# Side-chain swaps in a minibinder against a Streptomyces CdiI immunity protein domain

The target was a CdiI immunity protein domain-containing protein from Streptomyces.

Target sequence: MPGSTTLGPGHGVDAIEHPDAQRLASVMRELHRLLEAAGPDRITDPQVAALCGGEAHRREEFTDWTGRVAHRLEKATGH

Starting minibinder sequence: SEEAMRKFESIPERGRNRLIVKLLYIVANNGDRMSRAEYREAFASMLRGYLPEISESDVDTIFDVAMRIVERAARLVQ

The two are predicted to dock like this:
């Protein structure tokens, strides 16, 4: 499947084993929650920088992206 | 194994997700500077905070799943 954004046969997250897709959805949702959290649960700026290639100021963009990915995965796995 | 994953899933869902997010953070921060075995030991240390009696074989099984998820999440973050 040249040019596909998926690495396997099929479409979207169905090319990922369904249990792995559900876990990835849950992980992305938790990451999104921690990015939005206040207080001690909040992902720190150094942690955001590590995840975003060294640019912690991208937190808002990263937060929005994690929410979109989580939503996409949840929809594809029936959550 | 199925038993190993049952033990992992006995951890509350938010705790399981935080373990995988912490592994993602460690991998993102260290790259090729840490070996897979070193990542496994870091994960095992955190996992034993929840499951102190877990066997080395069960750690291997859970780590393989967690690391697969982390690798896919890292690609999505890029």
């Amino acid at each position: 499947m040249p040019g596909s954004t998926t690495l396997g046969p099929g479409h979207g997250v169905d090319a990922i084993e369904h249990p792995d897709a559900q876990r990835l959805a849950s992980v992305m949702r938790e990451l999104h929650r921690l990015l939005e959290a206040a207080g001690p649960d909040r992902i720190t700026d150094p942690q955001v920088a590590a995840l975003c290639g060294g640019e912690a100021h991208r937190r808002e963009e990263f937060t929005d992206w994690t929410g979109r990915v989580a939503h996409r995965l949840e929809k594809a796995t029936g959550h | 194994s199925e038993e190993a994953m049952r033990k992992f899933e006995s951890i509350p869902e938010r705790g399981r997700n935080r373990l995988i997010v912490k592994l993602l953070y460690i991998v993102a921060n260290n790259g090729d500077r840490m070996s897979r075995a070193e990542y496994r030991e870091a994960f095992a240390s955190m996992l034993r905070g929840y499951l102190p009696e877990i066997s080395e074989s069960d750690v291997d099984t859970i780590f393989d799943v967690a690391m697969r998820i982390v690798e896919r999440a890292a690609r999505l973050v890029q």

All structures and outcomes here were predicted rather than measured, and real binding may differ.

Candidate 1. Here was my read on E9L, in the binder's first helix: probably a loss in predicted affinity relative to the start. Binder E9 had formed a salt bridge with target R23, and with leucine there the model could no longer place the binder reliably. Leucine has no charge to offer an arginine, so the missing ion pair was the likely cause. The starting design stayed.

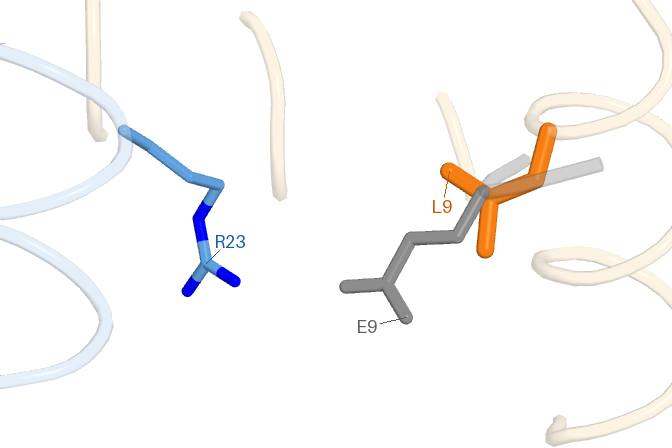
E9L beside target R23, with the old side chain in gray, the new one in orange and target residues in blue. Only one of the repeated predictions is pictured each time, with dashes for its possible hydrogen bonds; a bond that most other predictions lack is treated as absent in the text.

Candidate 2. L24D, in binder helix 2, was predicted to be affinity-reducing. Binder L24 had rested against target L51, whereas the aspartate variant had no dependable docking. Pressing a carboxylate against a leucine strips away its water without supplying a polar partner, which probably explained the loss. Leucine was retained.

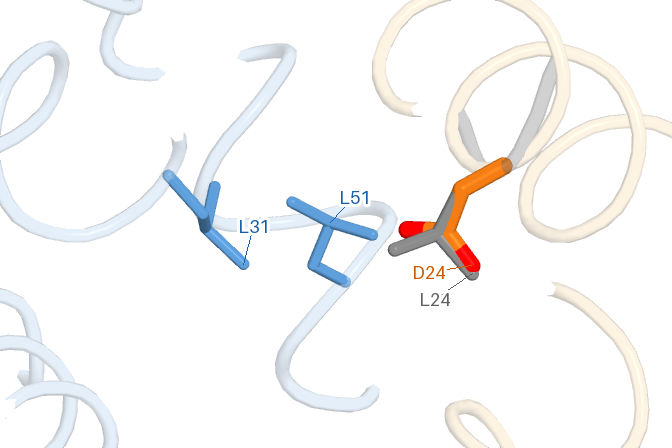
L24D near target L31 and L51, with the variant laid onto the earlier design's pose.

Candidate 3. Following A28N, a turn further along helix 2, the binder was expected to bind about as strongly as before. Binder A28 had touched target L51, and the asparagine reached both A50 and L51. The binder also shifted, and its R18 no longer sat near the like charge of target R33. The site apparently accommodated a modest polar side chain, but with no net benefit, so the swap was not kept.

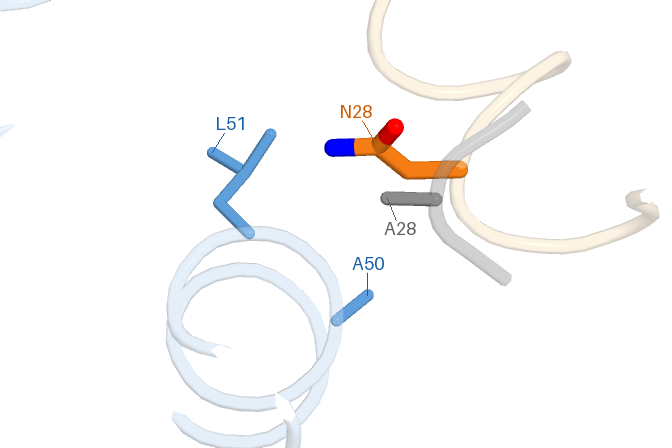
A28N with target A50 and L51.

Candidate 4. Per the model, binding after V21Y, in the middle of helix 2, moved downward from the best design so far. Binder V21 had packed against target L31; with tyrosine, no convincing complex emerged. I suspected that the phenol ring was too large for a space that suited a compact, branched valine. The swap was dropped.

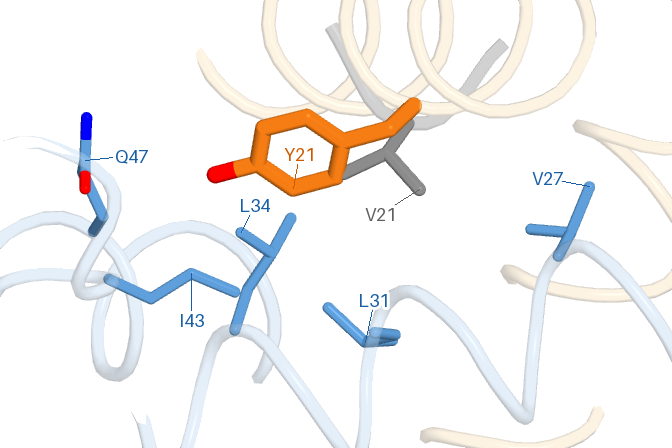
V21Y among target V27, L31, L34, I43 and Q47.

Candidate 5. Judged against the best design so far, V21M at the same position conferred diminished predicted binding. Again the valine's contact with target L31 gave way to an uncertain placement. Methionine is nonpolar and flexible, so its failure suggested that hydrophobicity alone was not enough and that length or shape mattered too. Valine stayed.

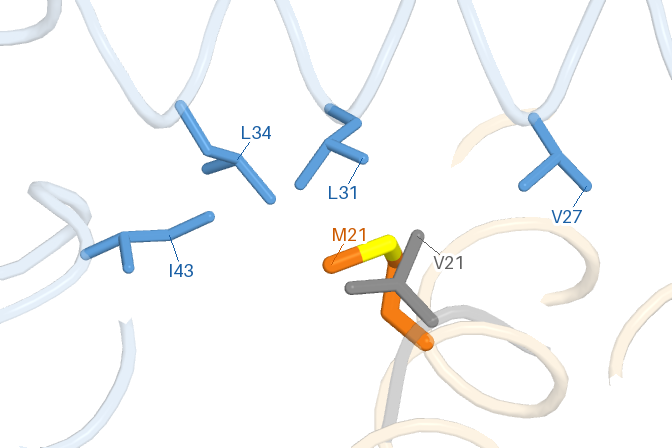
V21M among target V27, L31, L34 and I43.

Candidate 6. With R18W installed in helix 2, the design was modelled as a roughly equivalent binder. Binder R18 had lain against target E30 and formed salt bridges with E30 and D41, while sitting close to the positive R33. The tryptophan instead packed against target Q47 and L51, with the binder docked differently. Nonpolar contact may have made up for the lost ion pairs, but this said little about tryptophan in the original arrangement. The swap was not carried forward.

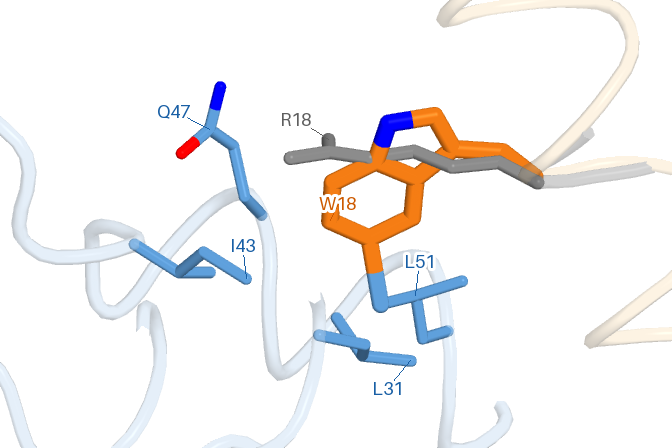
R18W near target L31, I43, Q47 and L51, with the old binder laid onto the new pose.

Candidate 7. My read on I69M, in binder helix 4, was a probable loss in computed affinity. Binder I69 had nestled among target D20, R23 and L24, and the methionine variant could not be docked with confidence. Isoleucine is branched close to the backbone and fairly rigid, so a longer, more mobile chain may have filled that spot less well. Isoleucine remained.

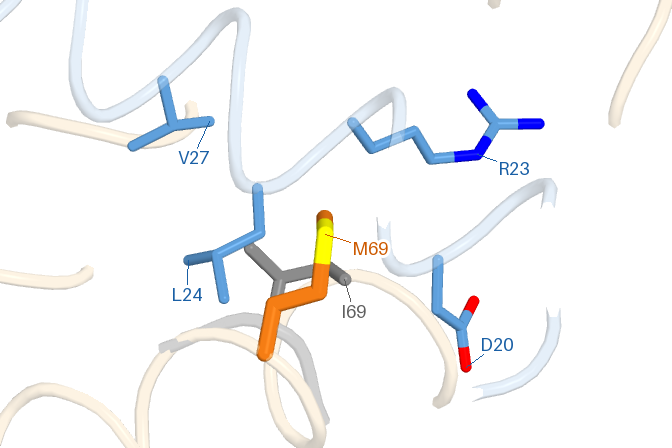
I69M near target D20, R23, L24 and V27, with the variant superposed on the earlier design's pose.

Candidate 8. The prediction for R14H, early in helix 2, was affinity-reducing. Binder R14 had leaned on target R33 despite their shared positive charge, yet histidine left the binder's position unresolved. Any relief from repulsion was apparently outweighed by losing the arginine's reach or charge. The start remained the best design so far.

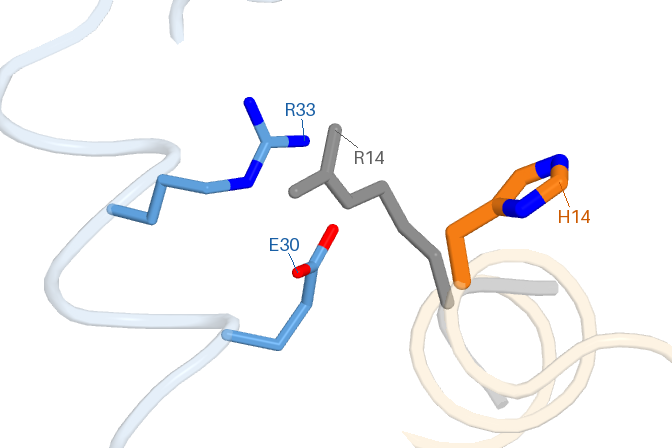
R14H near target E30 and R33, with the variant laid onto the earlier design's pose.

Candidate 9. Following V77I, at the end of helix 4, the binder was predicted to bind far more strongly. Binder V77 had packed against target F62 and W65; isoleucine kept those aromatic partners and also reached L51 and C52. Elsewhere, binder R18 was no longer close to target R33. The extra carbon probably filled out a hydrophobic pocket while preserving valine's branching. This became the best design so far, and V77I was carried forward.

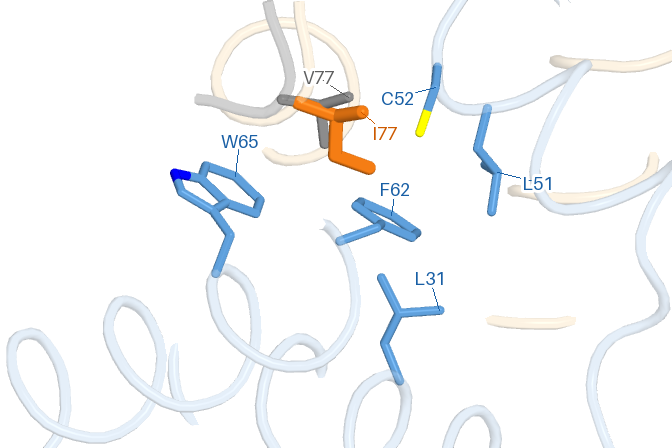
V77I among target L31, L51, C52, F62 and W65.

Candidate 10. Modelled binding after R14I, in helix 2, moved sharply downward from the V77I design. In that design, binder R14 lay against target E30 and R33 and formed a salt bridge with E30. Isoleucine made no consistent contact with the target, and binder V21 lost its contact with target L34. A short, uncharged side chain presumably could not hold this polar patch, loosening the neighbouring packing as well. Arginine stayed.

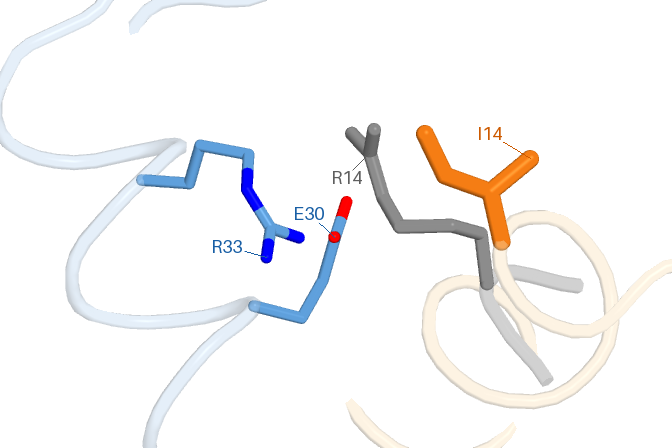
R14I with target E30 and R33.

Candidate 11. Against the best design so far, E9R in helix 1 conferred greatly diminished binding in the prediction. The salt bridge to target R23 disappeared, and the new arginine found no stable partner. The reversal put a positive charge where the target already offered one. Taken with E9L, it suggested that the negative charge was what mattered here, and glutamate was retained.

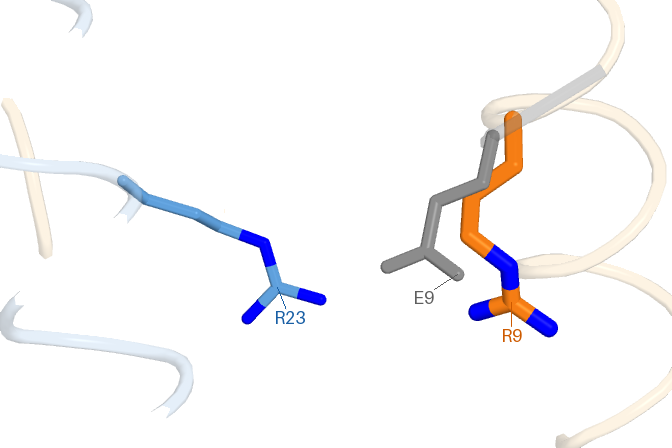
E9R with target R23.

Candidate 12. With R14Y installed in helix 2, the design was expected to be a far inferior binder. The arginine's salt bridge to target E30 and its packing against E30 and R33 gave way to a complex the model could not settle. Tyrosine is large but neutral, so bulk seemed no substitute for a long, flexible, positive side chain. That reading also fitted histidine and isoleucine. The swap was discarded.

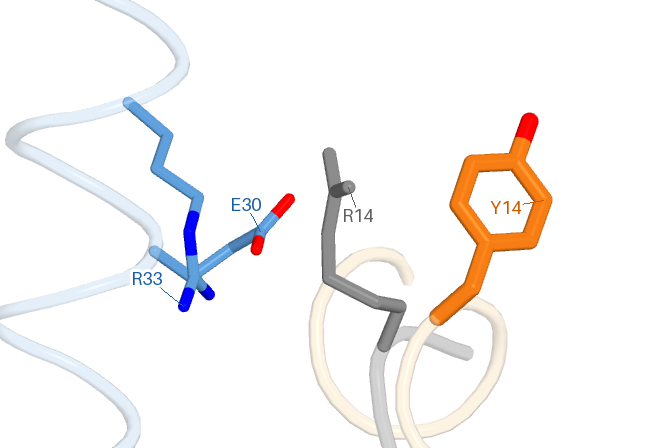
R14Y near target E30 and R33, with the variant superposed on the earlier design's pose.

Candidate 13. I read A28L, in helix 2, as probably a large loss in predicted affinity. The methyl group of binder A28 had sat against target A50 and L51, and with leucine there was no trustworthy placement. The two surfaces likely approached too closely for that much bulk. Asparagine had been tolerated in the starting design, but it is smaller and came with a shift of the binder. Alanine stayed.

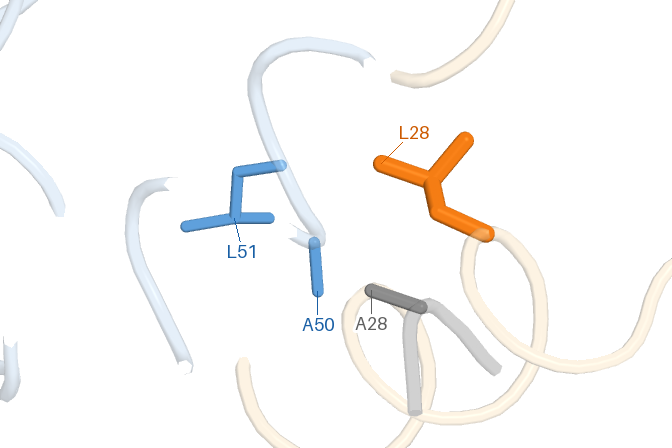
A28L with target A50 and L51.

Candidate 14. R72A, in helix 4, was computed to be affinity-enhancing. Binder R72 had formed a salt bridge with target D20 and packed against target L24; alanine kept only the packing. Elsewhere, binder V21 gained contact with target L31, while binder R14 stopped packing against target R33. The local contacts did not explain the gain, though removing a long side chain may have let the helices seat better. R72A joined V77I in the best design so far.

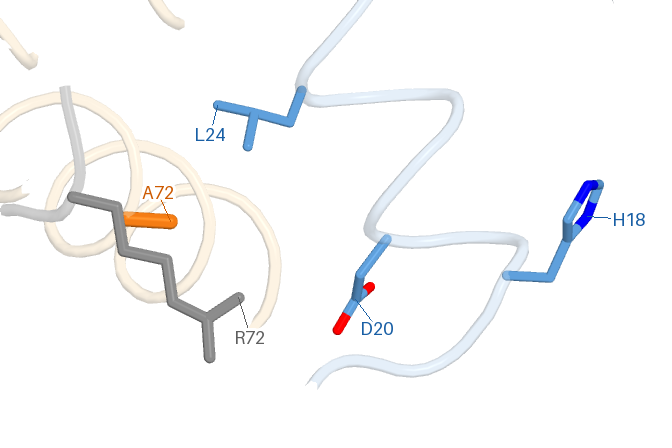
R72A with target H18, D20 and L24.

Candidate 15. After N29E, at the end of helix 2, the binder was expected to hold the target more strongly. Binder N29 had only grazed target A50, and the glutamate merely brushed Q47 and A50. Such light contacts offered no clear explanation. Glutamate generally suits a helix better than asparagine, so the benefit may have been indirect. N29E was carried forward with V77I and R72A.

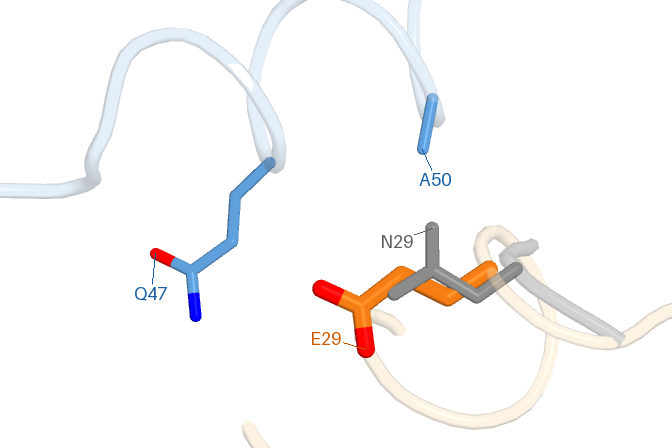
N29E with target Q47 and A50.

Candidate 16. Per the model, V21K in helix 2 moved binding steeply downward from the best design so far. Binder V21 had by now been tucked against target E30, L31 and L34, and the lysine variant had no credible docking. Although acidic target residues lay nearby, lysine probably put both excess length and a charge against the leucines. Like tyrosine and methionine, it was larger than valine, and it was not kept.

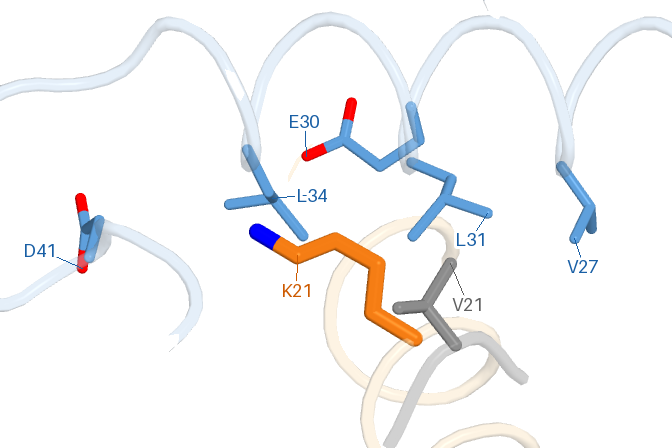
V21K near target V27, E30, L31, L34 and D41, with the variant laid onto the earlier design's pose.

Candidate 17. Compared with the best design so far, Q78Y, at the binder's C-terminus just beyond helix 4, conferred weaker predicted binding. Binder Q78 had skimmed target S4 and T5. Tyrosine instead hydrogen-bonded to the backbone of target A50 and L51 and packed against L51. These seemingly favorable contacts did not account for the loss, although the ring may have intruded on a patch the binder already covered. Glutamine remained.

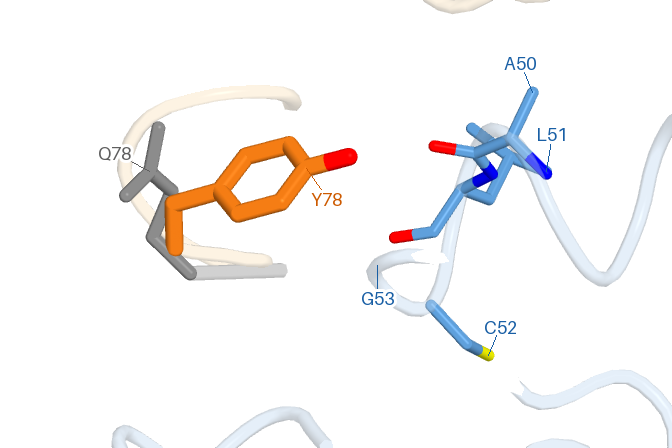
Q78Y with target A50, L51, C52 and G53.

Candidate 18. With I77Y installed at the end of helix 4, the design was predicted to be an inferior binder. Binder I77 had contacted target L51, F62 and W65; tyrosine kept the aromatic partners but exchanged L51 for C52. Binder R14 and N17 gained packing against target E30 and V27, respectively, while binder A72 lost target L24. The larger, more polar ring probably fitted the pocket less well and nudged the rest of the interface. Isoleucine was retained.

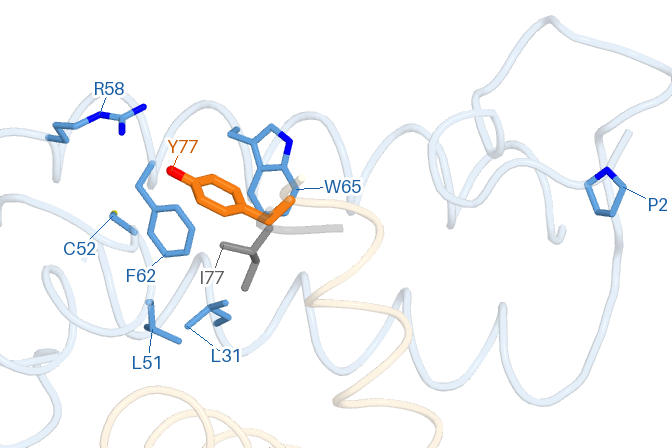
I77Y among target P2, L31, L51, C52, R58, F62 and W65.

The best design overall was candidate 15, which carried N29E, R72A and V77I. It was predicted to bind far better than the start, and its interface was modelled with confidence.

Final sequence: SEEAMRKFESIPERGRNRLIVKLLYIVAENGDRMSRAEYREAFASMLRGYLPEISESDVDTIFDVAMRIVEAAARLIQ

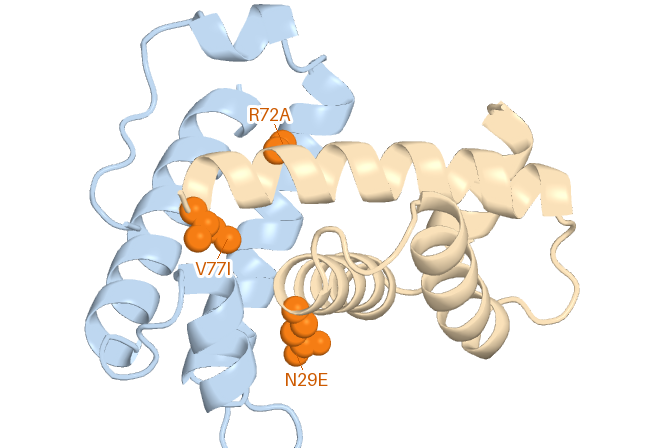
The whole final complex, with the target in pale blue, the binder in pale orange and the side chains that differ from the start as orange spheres.

For this target, the predictions favored closely fitted aliphatic side chains on binder helices 2 and 4. Isoleucine at binder position 77, against target L51, F62 and W65, gave the largest gain and did better than either valine or tyrosine. Binder I69 suited the patch around target D20, R23, L24 and V27 better than methionine did. On helix 2, the preferences were a compact valine at 21 against target L31 and L34, leucine at 24 against target L51, and a small residue at 28 against target A50 and L51. Binder I20, Y25 and L76 added packing but were never varied.

Around that core, the predictions favored complementary charges: binder E9 opposite target R23, and binder R14 opposite target E30. Binder R18 paired with target E30 and D41, though tryptophan did about as well in a different docking. Not every salt bridge was worth keeping, since alanine was preferred to arginine at binder position 72, and glutamate at 29 helped with hardly any contact. The changes to avoid, by these predictions, were larger side chains at binder position 21, leucine's bulk at 28, a charge at 21 or 24, loss of the charges at 9 and 14, and tyrosine at 77 or 78.